Editing an antibody Fv against a putative Se/S carrier protein-like domain

The binder covers a mostly helical surface with a short stretch of loop, where hydrophobic side chains lie among acidic and basic ones. The target is a putative Se/S carrier protein-like domain-containing protein from Oscillospiraceae, and the binder is an antibody Fv. All structures and binding effects here are predicted by computation, and none is measured.

Target sequence: MERPMILVSSITYALKGRDLLLSYRISSFVERIPHLSKQTGCGYALYVPKKTDEAETILKEAGIRVLGREKRASTI

Starting design: VH: QVQLEQSGAEVKKPGSSVKVSCKASGPNFSRGFISWVRQAPGQGLEWMGRIIPVLDMANYAQKFQGRVTFTADKSTATSYMELRSLKSEDTAVYYCARRDPRKFSLGMDVWGLGTTVTVSS VL: DIVMTQSPLSLPVIPGEPASISCRSSQSLLDSKGNNFLDWYLQKPGQSPQLLIYLASNRASGVPDRFSGSGSGTDFTLTISRVEAEDVGVYYCLQATFTPPYTFGGGTKLEIK

Here is the predicted structure of the unmutated complex.
């Protein structure tokens, strides 16, 4: 039902994060998060359906700035 | 098993550069973080920095910032450490080692055999 | 940089007896999830280093049960319950938190009396 999302600071980090996670055979999808805050505007996240905690650890160890976690409802 | 094969020993003059290779073989070689660690004669281990080959992203210990460059060639599964402006104090054995974060920090679980670099006039 | 201090510098032992090696860090290695980012390595004479313990207390694959790691925060111990002749070499701790640089301790040379 809910989709685990790892918030990242930029589209560049989201794309690098996805590529890194794929090399560890962890599937992820880049998603734009509308209206993250007034200061940042839109944000970016990686939807990581499986092994989300391991993925977050891998991203952090690589120096990819993780802003936090969020869960989002599935579309239909 | 993952194995790391390093290039052969080198003798260098002060002021020159050296480039040591580290070739990975076996499954999942692209998943690791490659660290470079050196050991001067009779001394302890010194961490020089690491590279993430899949992203071509490197971090260097402050002591080596500006003198060392790490690169990776994913098509050959080979990482490189180039140390420039060599001094006699750079005489050491240089190791590459893999760190696989998949199991949440497994440490450097695979090590090369080391490459001896001797800097003398 | 996080400073790692090992003691003792040299540790002569009699085979069959226990040994302990201490490692202290200048900053806590404990994260908010309860993990301690401290590794132990052994470098036998003439060999590359080998991983013994990761995350302060987990034995690496193939490491005998006589090796154990303990401690948390800034104070860590490697214990060998019954020293064997093949255990001679230099033991290093390493802090490997998320933010480089990683730093080694100065090493502890384990020798047979």
């Amino acid at each position: 039902m809910e989709r685990p999302m790892i918030l990242v600071s930029s589209i560049t980090y989201a794309l690098k994060g996805r590529d890194l996670l794929l090399s560890y055979r962890i599937s992820s999808f880049v998603e734009r998060i509308p209206h993250l805050s007034k200061q940042t505007g839109c944000g970016y996240a990686l939807y990581v359906p499986k092994k989300t905690d391991e993925a977050e650890t891998i991203l952090k160890e690589a120096g990819i700035r993780v802003l936090g976690r969020e869960k989002r409802a599935s579309t239909i | 098993q993952v194995q790391l094969e390093q290039s052969g020993a080198e003798v260098k003059k002060p002021g020159s550069s050296v480039k040591v290779s580290c070739k990975a073989s076996g499954p999942n070689f692209s998943r690791g973080f490659i660290s470079w660690v050196r050991q001067a004669p009779g001394q302890g281990l010194e961490w020089m920095g690491r590279i993430i080959p899949v992203l071509d992203m490197a971090n260097y210990a402050q002591k080596f910032q500006g003198r060392v460059t790490f690169t990776a060639d994913k098509s050959t599964a080979t990482s490189y450490m180039e140390l420039r402006s060599l001094k006699s104090e750079d005489t050491a054995v240089y190791y590459c080692a893999r760190r696989d974060p998949r199991k949440f920090s497994l440490g450097m679980d695979v090590w090369g055999l080391g490459t001896t670099v001797t800097v003398s006039s | 940089d996080i400073v790692m201090t090992q003691s003792p510098l040299s540790l002569p032992v009699i085979p069959g007896e226990p040994a302990s090696i201490s490692c202290r860090s200048s900053q806590s290695l404990l994260d908010s999830k309860g993990n301690n980012f401290l590794d132990w390595y052994l470098q036998k004479p003439g060999q590359s280093p080998q991983l013994l313990i990761y995350l302060a207390s987990n034995r690496a694959s193939g490491v005998p049960d006589r090796f154990s790691g303990s401690g948390s925060g800034t104070d860590f111990t490697l214990t060998i319950s019954r020293v064997e002749a093949e255990d001679v070499g230099v033991y290093y701790c390493l802090q490997a938190t998320f933010t480089p640089p990683y730093t080694f301790g100065g090493g502890t040379k384990l020798e047979i009396k």

Numbering runs sequentially along each chain, not by an antibody scheme. Binder residues carry VH or VL. Each trial edits the incumbent, the best design so far.

Trial 1 is VH F33Y/L55R. VH F33, in CDR-H1, rests against target E61 and A62, and VH L55, in CDR-H2, against target K16 and L20. The pair is expected to hurt. The variant cannot be placed reliably on the target, so there are no new contacts to read. An arginine near target K16 may be unfavorable, but the edits are not separated.

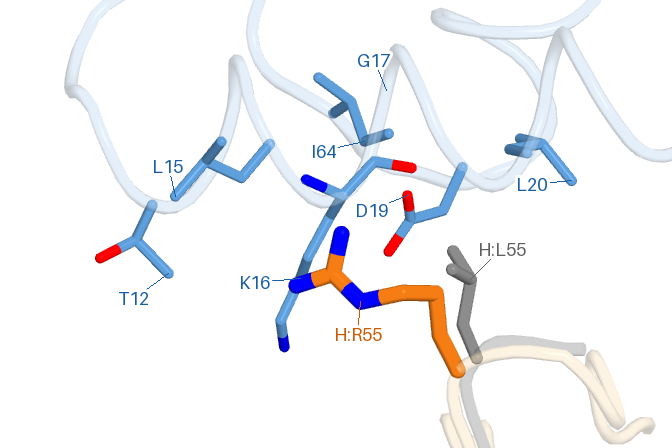
VH L55R overlaid on the earlier pose, with the old side chain gray, the new one orange and target residues, including K16, D19 and L20, blue. Here and below, any dashes link polar atoms that lie close in one sampled model; a bond that most other predictions lack is treated as absent in the text.

Trial 2 is VL F98Y, in CDR-L3, where the phenylalanine lies against target K60 and E61. The edit is expected to make little difference, and the starting design stays. Tyrosine keeps both contacts and reaches target T57. Elsewhere, VH R31 gains a hydrogen bond to the target S23 backbone and VL K33 a salt bridge to target D53, without evident benefit.

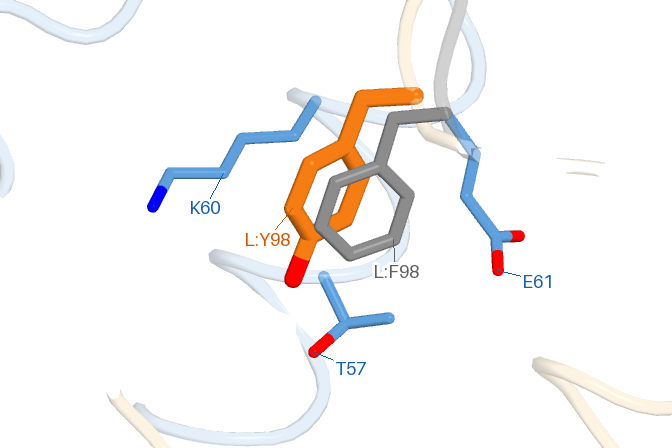
VL F98Y beside target T57, K60 and E61.

Trial 3 combines VH L55D with VL F98Y, replacing the leucine on target K16 and L20 and the phenylalanine on target K60 and E61. This is expected to hurt, and no dependable pose emerges. Since VL F98Y alone is neutral, aspartate is the likely cause: it offers little hydrophobic surface to target L20 and may repel target D19.

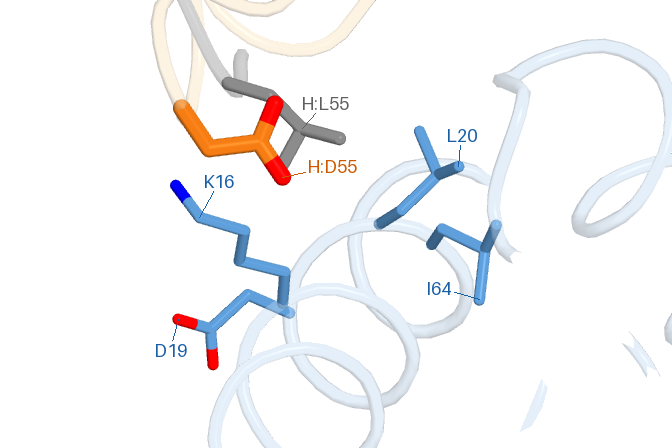
VH L55D with target K16, D19, L20 and I64.

Trial 4 is VH F33L/L55Y/S105D. VH F33 covers target E61 and A62, VH L55 meets target K16 and L20, and VH S105, in CDR-H3, grazes target E61. Together the edits are expected to hurt. The binding geometry is uncertain, leaving a lost ring, added bulk and an acid near target E61 all as possible causes.

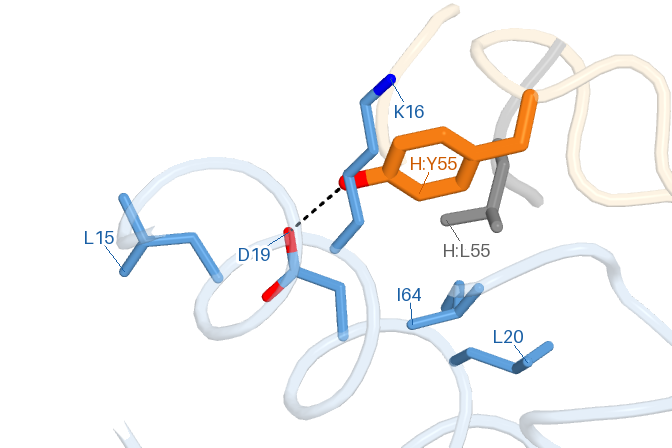
VH L55Y with target K16, D19, L20 and I64.

Trial 5 makes the single edit VH L55I, at the leucine touching target K16 and L20. It is expected to help, and the variant becomes the incumbent. Isoleucine retains that packing and adds target D19, along with a backbone hydrogen bond to target K16. Branching closer to the main chain probably fits this helix better while keeping the contact hydrophobic.

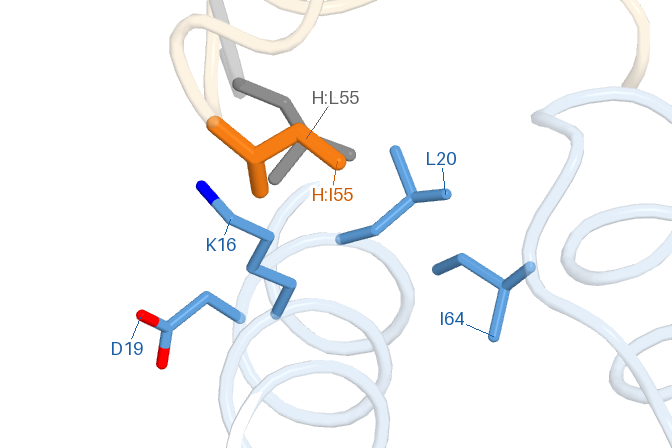
VH L55I among target K16, D19, L20 and I64.

Trial 6, VH I55K, replaces that isoleucine, with its packing on target K16, D19 and L20 and its backbone hydrogen bond. Lysine is expected to hurt. The complex has no trustworthy arrangement, but a long, charged chain plausibly suits target K16 and L20 less well than a compact hydrocarbon.

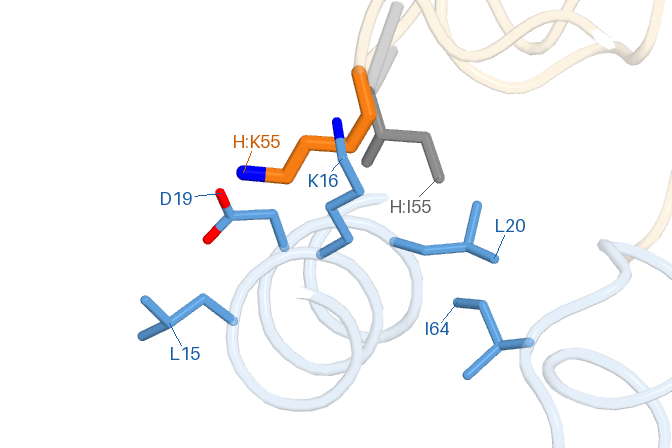
VH I55K overlaid on the earlier pose, near target K16, D19 and L20.

Trial 7 is VH K103P, at a CDR-H3 lysine with no lasting target contact. The edit is expected to help and is carried forward. Proline only brushes target E54, but VH G32 and VH D100 gain hydrogen bonds to target Y24, and VH P101 gains packing on target I58. The benefit may be indirect, with proline stiffening the loop so that nearby residues sit better.

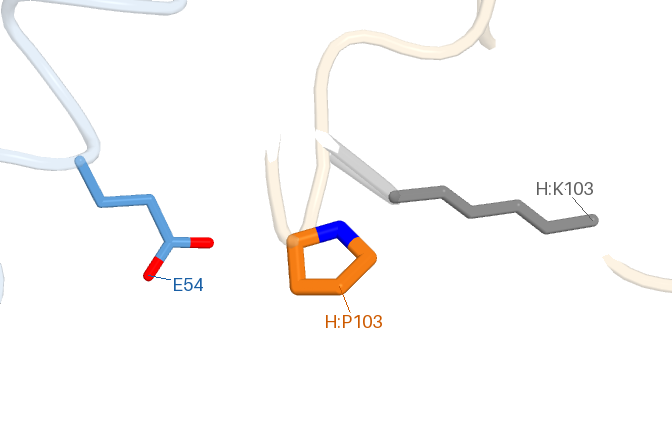
VH K103P beside target E54.

Trial 8 is VH F33S/N59E/R102S. VH F33 lies on target E61 and A62, while VH N59, in CDR-H2, has no consistent partner. VH R102, in CDR-H3, packs against target Y24, hydrogen bonds to its backbone and forms a salt bridge with target E54, though it sits near the like charge of target K51. The set is expected to hurt. Neither serine holds a contact, the glutamate just reaches target G63, and packing of VH I55 on target D19 and VH P101 on target I58 disappears. Shrinking two large contact residues probably outweighs any relief of repulsion.

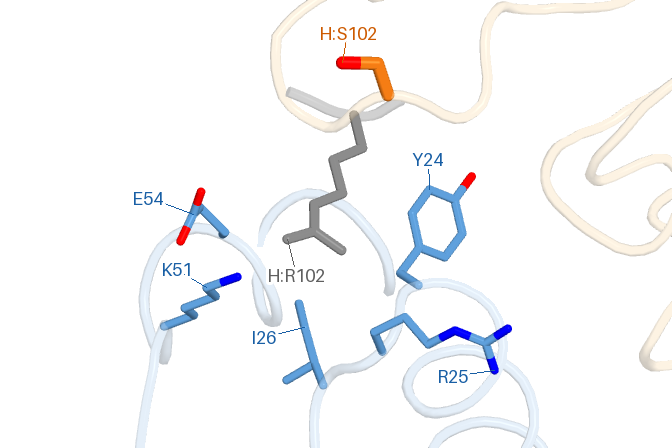
VH R102S with target Y24, R25, I26, K51 and E54.

Trial 9 joins VH R99K/D100L, in CDR-H3, with VL F98Y. VH R99 forms a salt bridge with target E61, VH D100 hydrogen bonds to target Y24, and VL F98 leans on target K60 and E61. The combination is expected to help, so all three edits enter the incumbent. Lysine keeps the salt bridge, tyrosine keeps the packing, and leucine skims target Y24. The backbone hydrogen bond to target Y24 shifts from VH G32 to VH R31. These contacts do not explain the gain, and no single edit can claim it.

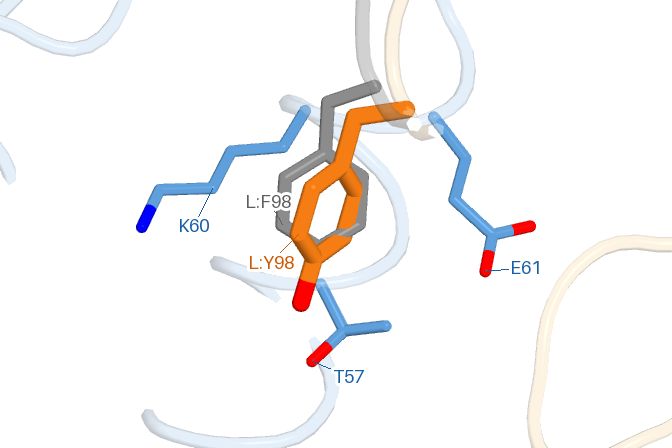
VL F98Y with target T57, K60 and E61.

Trial 10 is VH I55Y. In the incumbent, this isoleucine contacts target K16 and L20 and makes a backbone hydrogen bond to the former. The edit is expected to hurt badly. Tyrosine still touches target K16 but leaves L20 for A62 and I64, hydrogen bonding to the target A62 backbone. The bond to target K16 is gone, and VH R50 loses its own to target A62. The ring seems too large for the original site and may compete with VH R50.

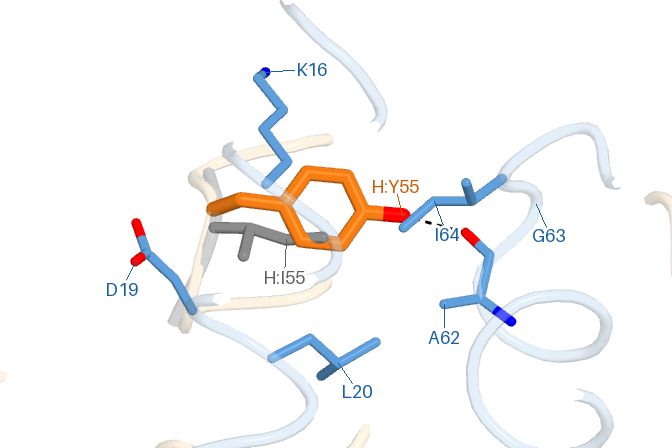
VH I55Y among target K16, L20, A62 and I64.

Trial 11, VH F104I, changes a CDR-H3 ring that rests on target Y24. The change is expected to hurt. Isoleucine finds no stable contact, suggesting that hydrophobicity alone is insufficient and that the reach or flat face of phenylalanine matters.

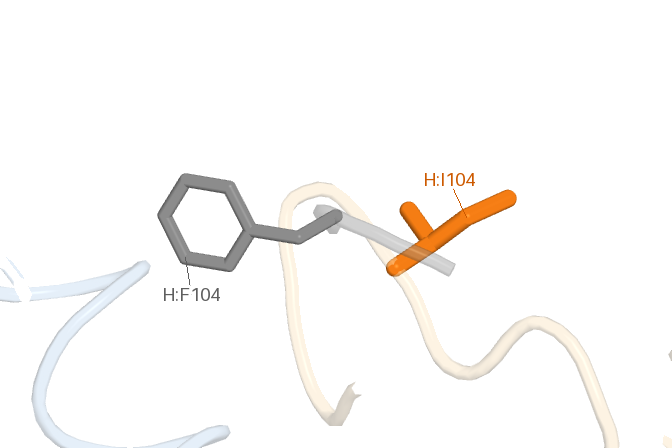
VH F104I, with the old binder overlaid on the new pose and no target residue near enough to draw.

Trial 12 is VH M57L/K99F/P101Q. VH M57, in CDR-H2, touches target G63, VH K99 pairs with target E61, and VH P101 nestles against target Y24, I58 and E61. These edits are expected to hurt a great deal. Leucine grazes target Y13 and A62, phenylalanine has no steady partner, and glutamine meets target L20 and Y24 while hydrogen bonding to the target I58 backbone. VH R31 loses its bond to target Y24, and VL Y98 trades target K60 for T57. Losing the salt bridge and the rigid proline is a plausible cause, though their shares are unknown.

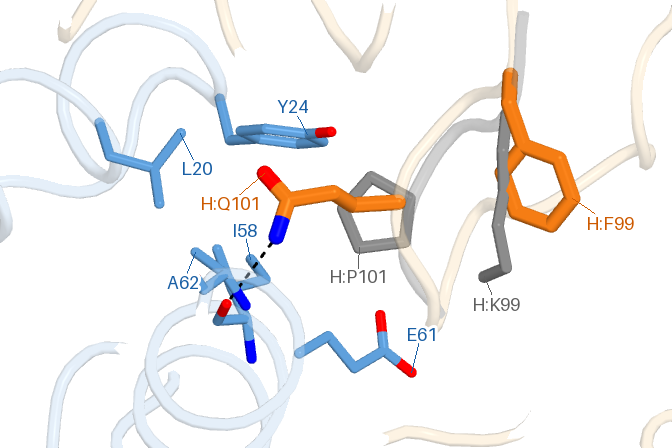
VH K99F/P101Q with target L20, Y24, I58, E61 and A62.

Trial 13 is VH P101S/F104M, replacing the proline on target Y24, I58 and E61 and the phenylalanine on target Y24. The expectation is that the pair hurts. Serine scarcely reaches target Y24, methionine holds no contact, and VH R102 stops packing on target E61. More flexible residues probably cover this patch less well than the two rings.

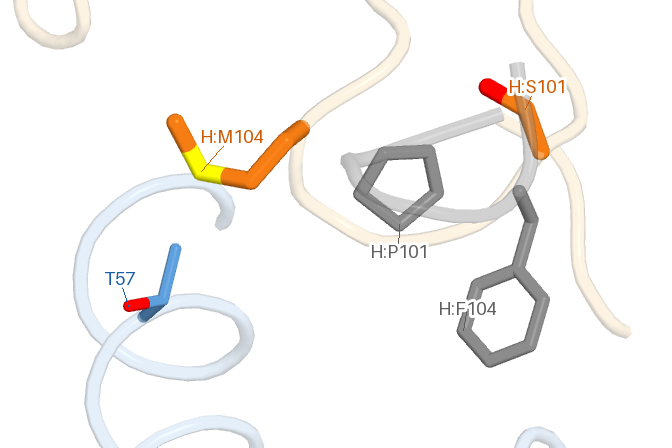
VH P101S/F104M near target T57, with the old binder overlaid on the new pose.

Trial 14 pairs VH G32S, in CDR-H1, with VL P100L, in CDR-L3. The glycine lightly touches target Y24, and the proline has no persistent contact. The edits are expected to help, and both are kept. Neither new residue engages the target steadily, but VH R31 gains a hydrogen bond to the target S23 backbone. A shift in loop shape may be responsible, arising from either edit or both.

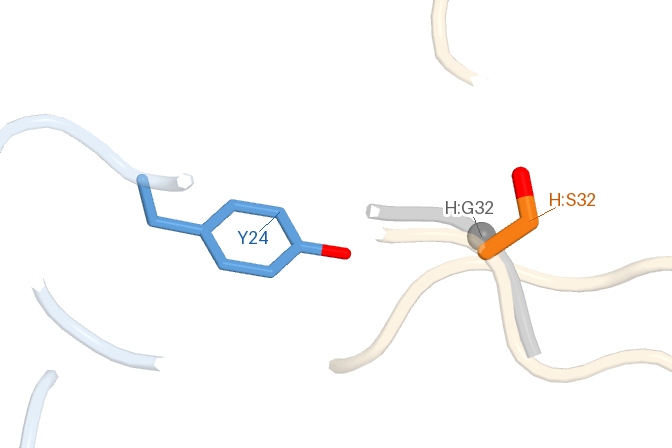
VH G32S beside target Y24.

Trial 15 is VH F33Y/F104Y. VH F33 sits on target E61 and A62, and VH F104 now on target Y24 and E54. Adding the hydroxyls is expected to hurt, and the incumbent stands. VH Y33 keeps its packing and hydrogen bonds to the backbone of target E61 and A62, while VH D56 and VH M57 gain contacts with target K16. However, VH Y104 disengages, VH R31 loses its bonds to target S23 and Y24, and VH R50 no longer packs on target A62. The binder may be tilting, gaining less on one side than it loses on the other.

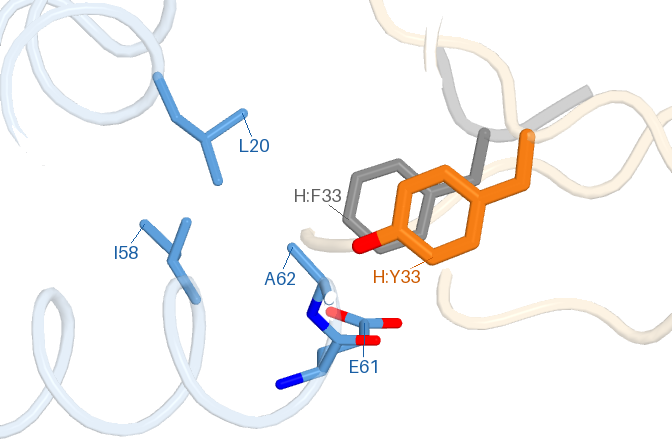
VH F33Y with target L20, I58, E61 and A62.

The best design overall is the incumbent from trial 14, carrying VH G32S/L55I/R99K/D100L/K103P and VL F98Y/P100L. Together these edits are expected to help greatly relative to the start, and the interface is modelled with confidence.

Final design: VH: QVQLEQSGAEVKKPGSSVKVSCKASGPNFSRSFISWVRQAPGQGLEWMGRIIPVIDMANYAQKFQGRVTFTADKSTATSYMELRSLKSEDTAVYYCARKLPRPFSLGMDVWGLGTTVTVSS VL: DIVMTQSPLSLPVIPGEPASISCRSSQSLLDSKGNNFLDWYLQKPGQSPQLLIYLASNRASGVPDRFSGSGSGTDFTLTISRVEAEDVGVYYCLQATYTLPYTFGGGTKLEIK

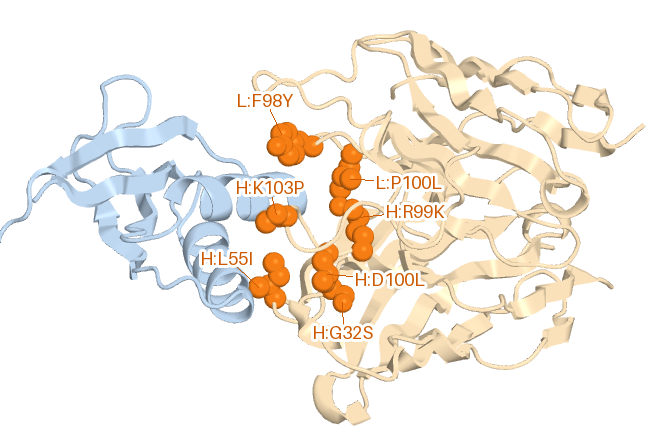
The final complex, with the target pale blue, the binder pale orange and side chains that differ from the start as orange spheres.

Against target K16, D19 and L20, the predictions favor a compact aliphatic residue at VH 55, isoleucine over leucine, beside VH V54. Around target E61 and A62, they favor positive side chains at VH 50, 99 and 102, flanked by packing from VH F33, VH I52 and an aromatic ring at VL 98. Around target Y24, they favor VH P101 and VH F104 for packing and VH R31 for hydrogen bonds, with proline at VH 103 probably supporting the loop.

The predictions argue against charge or aromatic bulk at VH 55 and against isoleucine at VH 104. Replacing VH F33, P101 or R102, putting methionine or tyrosine at VH 104, or removing the charge at VH 99 also looks unfavorable, though that evidence comes only from combined edits. Extra hydrogen bonds do not appear worth disturbing the existing fit.